# Recognition of an isoleucine patch protein by a helical minibinder

## The sequences and the site

The target is a carbonic anhydrase/acetyltransferase-like protein of the isoleucine patch superfamily, from Bacillota.

Target sequence: MLRNLKDKITKIHPDTFIAESANVIGDVTIDKGSSIWYNAVARGDMNYIKIGKHTNIQDNVTLHVDTDAPLEIGDYTTIGHNAVVHGCTVGNNCLIGMGAAILNGAVIGDNCIIGAGALITEDTVIPSNSLVIGIPGKVKRQVTEREIKTIKHNAERYEKLWRDEYI

Starting minibinder, 70 residues: GLLSFNDDDFDFDEFEDVYEEYYKEYYKKKYGSDDDLDEDDLEDAMVFFFFEYPLSQLVKELNDFLKENQ

Predicted complex (target, then binder):
């Protein structure tokens, strides 16, 4: 379901895939090649949500904001099933693990892997090229050049999937 | 020894070494040998392991593996 609010209009590029059970509400921008999967919710009511190009928001993901905390997600980023991404900044070419939670004011750099179920607490800054796991999330090492390519390929595989099978 | 995920005692390099041995054994069981398993395949598998499994589950799986292979 797509839903405009009084003064907050969804801006969805025509070259995207929005699953029939996904809910995109209010001030949400979704750019070319991106996808919102089944039962995901992107709710831009208290602030805006901006989703870049070639990014996939997987099943049951919650994207929300707060009055002073907008949400920005970059290009070629994967937000895994059941993740909660709330009022934060996520860079380009990131892999956000299934069930991870990223809280208000956090900043995730480019080429990061956030492990499944990890908790990124408020206002935490994760440098680019970081592998982060745990509760609370801790940087364990740098992401390798091979891993950076794998993250990009995963985003491309998701885009190819909906282009081939869903539309 | 068994892996611990307590913050002060957690050796991530040891964790990754154990994971590589675990994955090689998994691969041999599934495909009959690990002759065609290279470093890129291991790195790809590790990316998806982190994507799918919380740390506590990863440590549990690897400790079960270590107990079986002592």
């Amino acid at each position: 379901m797509l839903r405009n609010l009084k003064d907050k209009i969804t801006k969805i590029h025509p070259d995207t895939f929005i699953a029939e059970s996904a809910n995109v509400i209010g001030d949400v921008t979704i750019d070319k090649g991106s996808s919102i999967w089944y039962n995901a919710v992107a709710r831009g009511d208290m602030n805006y949500i901006k989703i870049g190009k070639h990014t996939n928001i997987q099943d049951n993901v919650t994207l929300h904001v707060d009055t002073d905390a907008p949400l920005e997600i970059g290009d070629y980023t994967t937000i895994g099933h059941n993740a909660v991404v709330h009022g934060c900044t996520v860079g380009n070419n990131c892999l956000i693990g299934m069930g991870a939670a990223i809280l208000n004011g956090a900043v995730i750099g480019d080429n990061c892997i956030i492990g499944a179920g990890a908790l990124i607490t408020e206002d935490t800054v994760i440098p680019s090229n970081s592998l982060v796991i745990g509760i609370p999330g801790k940087v364990k090492r740098q992401v390798t050049e091979r891993e950076i390519k794998t993250i990009k390929h995963n985003a491309e595989r998701y885009e190819k999937l909906w282009r081939d099978e869903y539309i | 020894g068994l892996l611990s995920f307590n913050d002060d005692d957690f050796d991530f390099d040891e964790f990754e070494d154990v994971y590589e041995e675990y994955y090689k054994e998994y691969y041999k069981k599934k495909y009959g040998s690990d002759d065609d398993l290279d470093e890129d395949d291991l790195e790809d598998a590790m990316v998806f392991f982190f994507f799918e499994y919380p740390l506590s589950q990863l440590v549990k799986e690897l400790n079960d593996f270590l107990k079986e292979n002592q």

The site spans target loops containing L95, G97, M98 and A116, strands bearing L131, I133, K140 and R141, and a helix presenting R146, E147, T150 and N154. The binder's helix 1 meets the strands, its helix 2 runs from the target helix to the loops, and its helix 3 touches I133. All structures and binding outcomes described here come from computation, not experiment.

## Helix 2 and the adjoining loop

The mutant F50→V/P54→S is predicted to diminish binding greatly. In the starting design, binder F50 rests on target L131 and I133 and makes a backbone hydrogen bond to A116, which binder P54 also touches. The mutant has no reliable placement. Valine may be too short to cover the nonpolar strand residues, and serine lacks proline's rigidity, but the two effects cannot be separated.

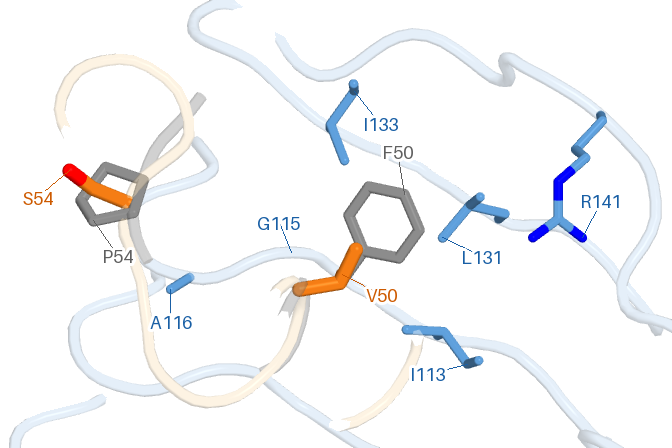
F50→V/P54→S near target A116, L131 and I133, with old side chains gray, new ones orange and target residues blue. In every panel, a dashed line is a polar contact in that particular model; the text counts only contacts that most of the models share.

V47→S/F51→N ranks far lower than the starting design. Binder V47 lies against target I113, E147 and T150, while the F51 ring nestles among T78, G80 and L95 through M98. Both replacements put smaller polar groups in place of hydrocarbon, which is probably costly to bury, and no dependable complex emerges.

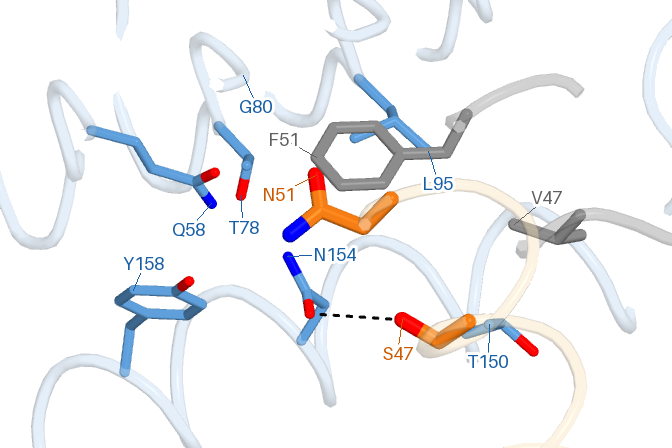
V47→S/F51→N near target T78, G80, L95 and T150.

With M46→N/E52→V, the modelled interaction gets weaker. Binder M46 only grazes target R141, whereas asparagine forms a hydrogen bond to E147. At binder position 52, valine brushes M98 and A116 as lightly as glutamate does. Elsewhere, binder E16 stops packing on R141 and F48 leaves T150, while E43 moves away from the like charge of E147. The lost packing may outweigh the polar gains.

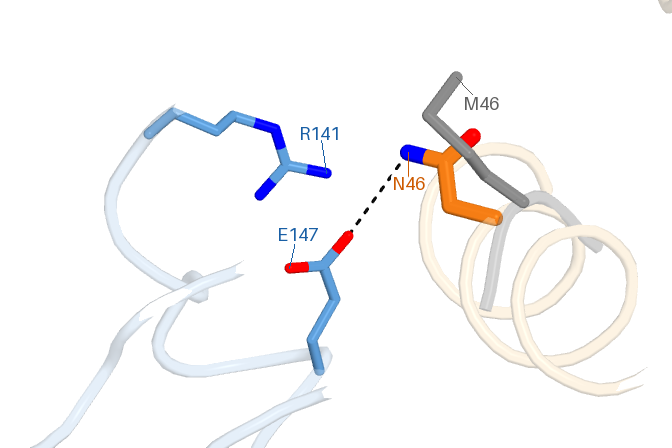
M46→N with target R141 and E147.

F51→I/E52→D is less likely to bind, by the model. Binder I51 retains the backbone hydrogen bond to target M98 but packs against only L95 and G97. D52 settles against M98, and binder P54 loses A116. A branched aliphatic group apparently covers this glycine-lined surface less fully than a flat ring, although the second replacement may contribute.

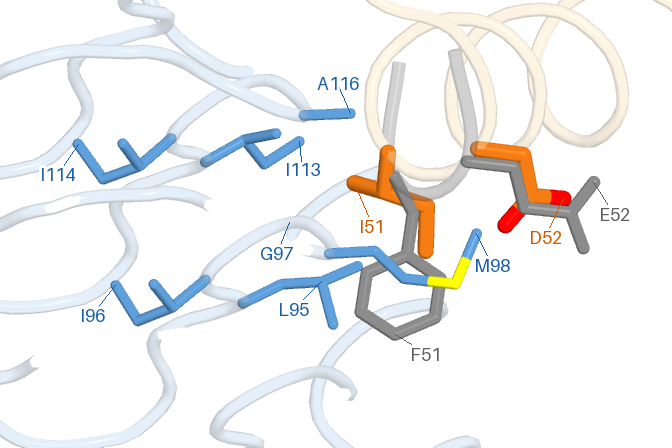
F51→I/E52→D with target L95, G97, M98 and A116.

## The two ends of helix 2

D40→I/P54→E ranks much lower, and the starting design remains the best so far. Binder D40 forms a salt bridge with target R146 that isoleucine cannot make. Glutamate, meanwhile, puts a flexible, charged chain where proline meets the nonpolar A116. Either could explain why the model cannot place the binder with confidence.

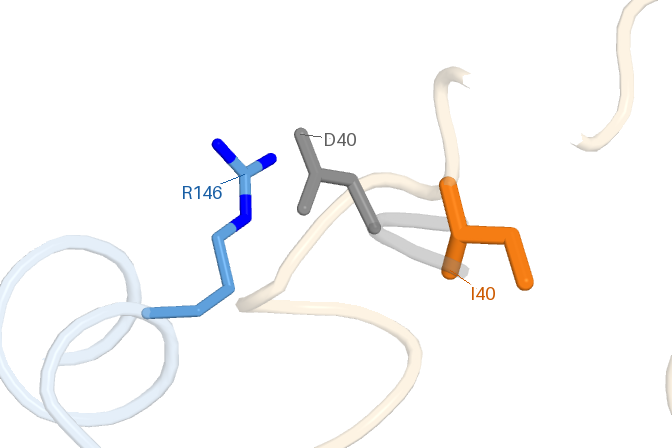
D40→I beside target R146, with the mutant laid onto the earlier design's pose.

For F50→E/F51→Y, the modelled interaction gets much weaker. Glutamate substitutes a charge for the binder ring that covers target L131 and I133. Tyrosine preserves the other ring but adds a hydroxyl, which needs room and a hydrogen-bond partner. With no trustworthy pose, it remains open whether tyrosine alone would be tolerated.

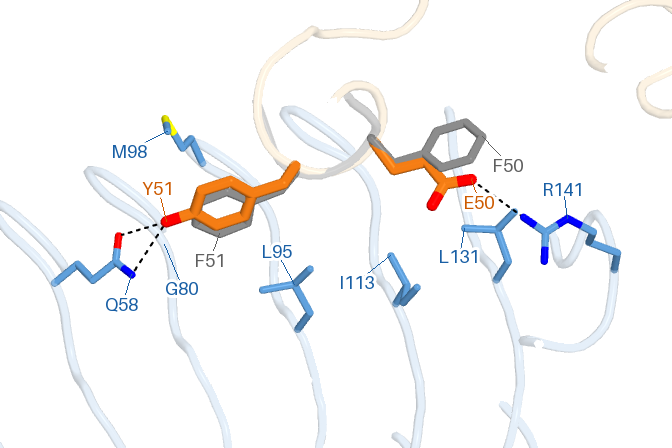
F50→E/F51→Y near target G80, L95, M98 and L131.

A steep drop in predicted binding follows D40→S/F51→L. Serine offers target R146 no negative charge, and leucine, though hydrophobic, lacks the broad face that binder F51 presents to the loops around G97. The binding geometry becomes uncertain, so these remain inferences from the starting contacts.

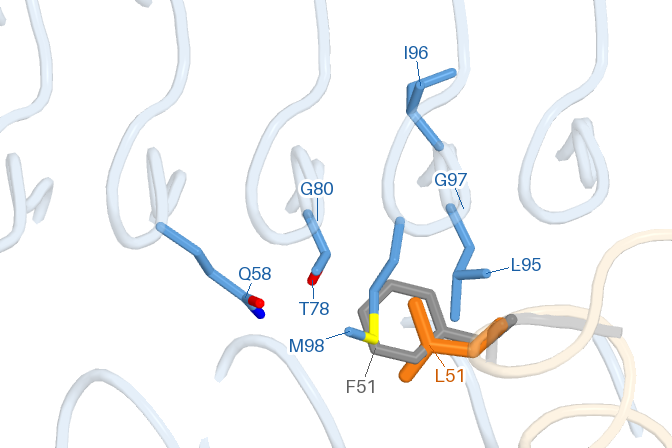
F51→L near target T78, G80, L95, G97 and M98.

## The strand and helix faces of the target

F10→Y/F48→Q is predicted to boost binding. Binder F10, in a loop, scarcely reaches target K140, whereas tyrosine forms a hydrogen bond with it. Q48 gives up the packing of F48 on T150 and N154 and makes no lasting target contact, and binder L55 shifts from I133 to G134. The new hydrogen bond may help, as may removing a large hydrophobe from a polar surface. Both replacements are carried forward in what is now the best design so far.

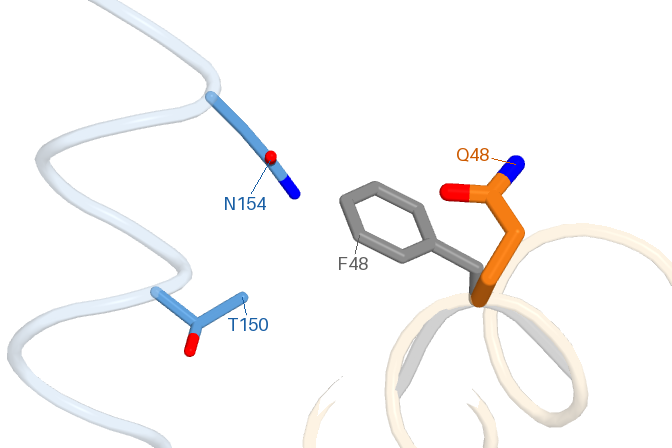
F48→Q with target T150 and N154.

E43→Q/L58→M ranks higher than that design. Binder E43 makes a hydrogen bond to target T144 and packs on R146, but sits close to the negatively charged E147. Glutamine preserves both contacts without the like charge. In binder helix 3, M58 reaches target I133, where leucine has no consistent contact. Relief of repulsion and added nonpolar packing are both plausible causes. The pair is retained, giving a new best design so far.

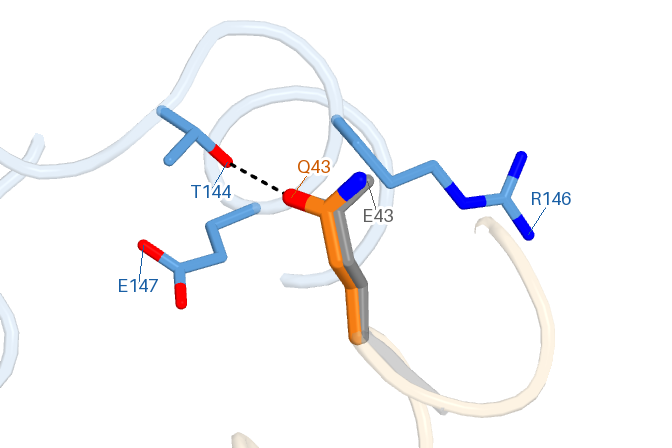
E43→Q with target T144, R146 and E147.

F12→M/D40→E leaves predicted binding essentially unchanged. Binder F12 spans target L131, I133, K140 and R141, while methionine touches only K140. E40 keeps the packing and salt bridge with R146. Binder Y10 gains packing on K140, and Q43 loses its hydrogen bond to T144. The acid at position 40 seems able to vary in length, and the contacts do not explain why losing the ring costs so little. Neither replacement is kept.

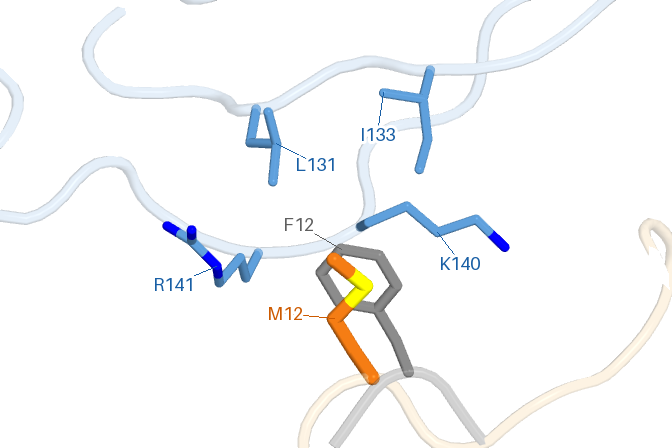
F12→M with target L131, I133, K140 and R141.

## Around the target's arginines

By the model, D44→W/P54→Q is far less likely to bind than the best design so far. Binder D44 both pairs with the charge of target R146 and forms a hydrogen bond to T150. Tryptophan is bulky and uncharged, and glutamine removes the proline ring beside A116. No convincing arrangement of the two proteins results.

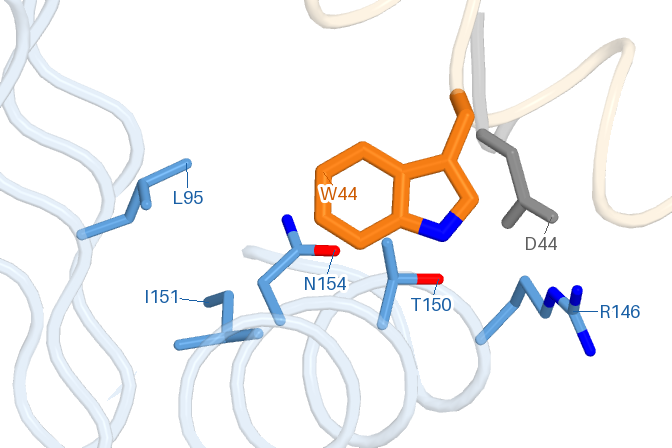
D44→W near target R146, T150 and N154, with the mutant superposed on the earlier design's pose.

E16→S/M58→G is expected to diminish binding sharply. Binder E16 lies along target R141 and forms a salt bridge, which a short, neutral serine cannot reproduce. Glycine removes the side chain that reaches target I133 and may also loosen helix 3. The model settles on no secure pose.

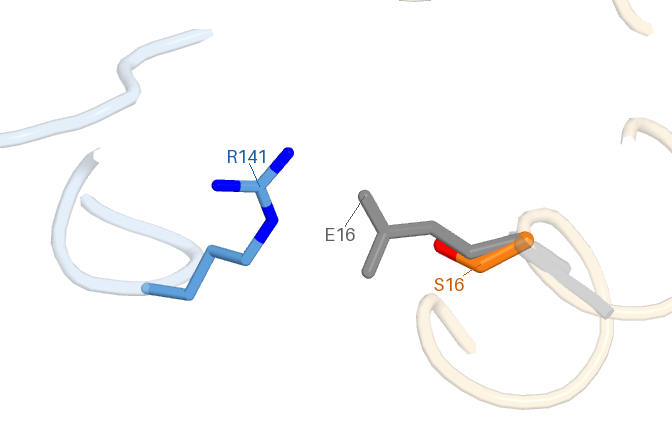
E16→S beside target R141.

The modelled interaction also becomes far weaker with D44→E/P54→V, and the binder's position is again uncertain. Both replacements preserve broad chemical character. Glutamate may nevertheless be too long to engage target R146 and T150 together, or the binder loop beside A116 may need proline's backbone constraint. Every mutant lacking P54 fares badly, so aspartate's length cannot be singled out.

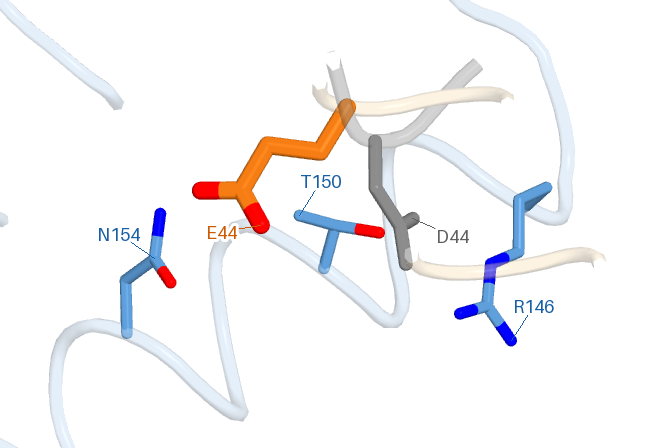
D44→E near target R146 and T150, with the mutant overlaid on the earlier design's pose.

F12→Y/Y53→A ranks far below the best design so far. Binder Y12 keeps the packing on target L131, I133, K140 and R141 and adds a hydrogen bond to R141. Position 53 only skims A116 with either residue, while binder Y10 and F50 gain packing on K140 and I133, respectively. These contacts do not account for the decline. Y53 might support the binder's own fold, but that is conjecture.

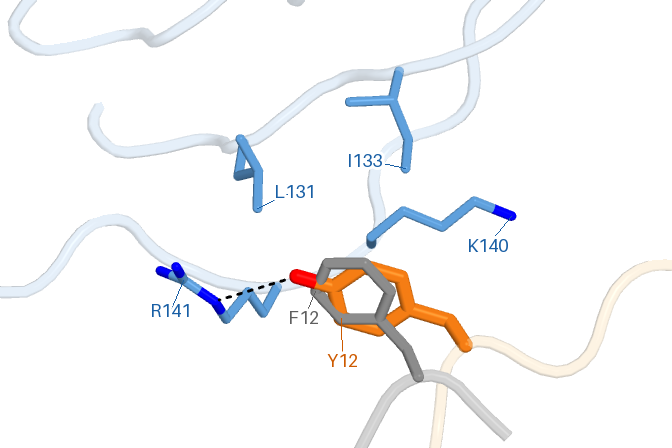
F12→Y with target L131, I133, K140 and R141.

E16→Q/D44→L brings a large loss of predicted binding. Binder Q16 still lies against target R141, but a hydrogen bond takes the place of the salt bridge. L44 makes neither of aspartate's polar contacts and only brushes T150. Nearby, binder D40 stops packing on R146 and Q43 loses its hydrogen bond to T144. The pattern suggests that charge pairing with the arginines matters, without showing which pair matters more.

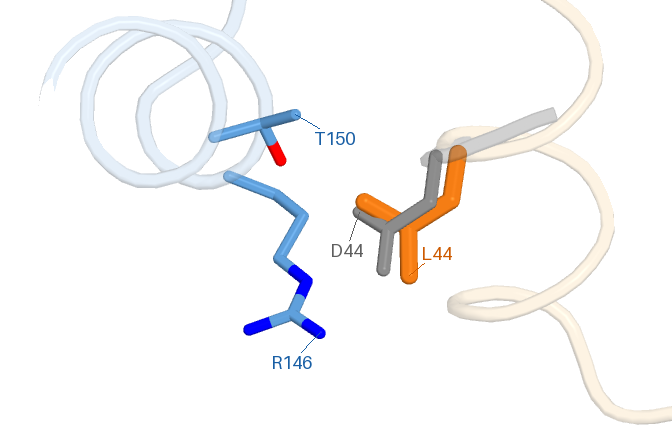
D44→L with target R146 and T150.

## The aromatic contacts of helices 1 and 2

F12→E/F51→V is much less likely to bind, according to the model, and yields no well-defined complex. Glutamate could complement target K140 and R141, but would also bring charge near L131 and I133. Valine offers the target loops far less surface than binder F51. Every mutant that replaces F51 ranks lower, which points to this ring, although none changes it alone.

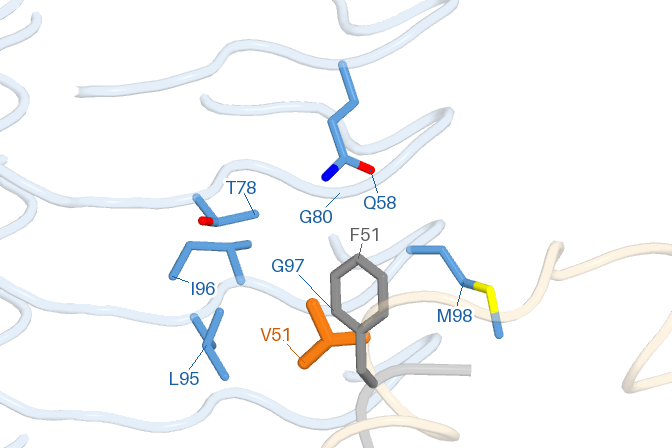
F51→V near target T78, G80, L95, G97 and M98.

## The whole interface

The best design overall carries F10→Y/E43→Q/F48→Q/L58→M. It ranks far higher than the starting design, and its interface is predicted with confidence.

Final sequence: GLLSFNDDDYDFDEFEDVYEEYYKEYYKKKYGSDDDLDEDDLQDAMVQFFFEYPLSQMVKELNDFLKENQ

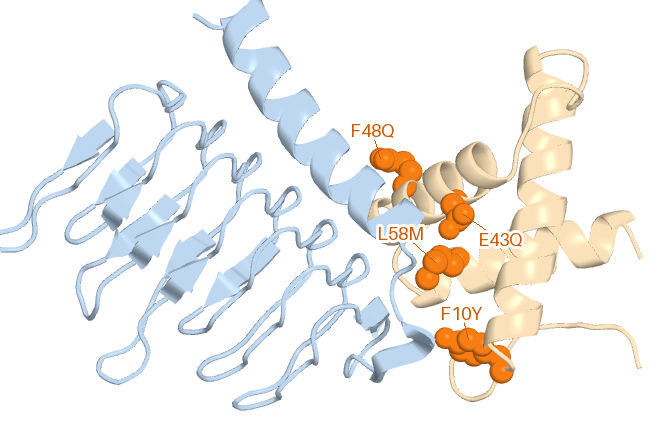
The final complex, with the target pale blue, the binder pale orange and side chains that differ from the start as orange spheres.

## What this target wants from a binder

The predictions favor a nonpolar center flanked by acids, though each preference is inferred from paired replacements. At the center, binder F51 covers the target loops around G97, F50 meets L131, and their backbones form hydrogen bonds to M98 and A116, respectively. A small hydrophobe at binder position 47 lies against the target helix, and proline at 54 sits beside A116.

On the flanks, the model prefers binder E16 opposite target R141 and D44 opposite R146 and T150, with either aspartate or glutamate at 40 for R146. It also favors tyrosine at binder position 10 for target K140, a neutral amide at 43 near E147, glutamine at 48, and methionine at 58 to reach I133. Position 12 accommodates phenylalanine or methionine over the target strands.

The predictions argue against shrinking the central rings or making them polar, replacing P54, and neutralizing the acids that face the arginines. They also counsel care with Y53, despite its slight contact, and against relying on an extra hydrogen bond, since mutants that gain one can still rank lower.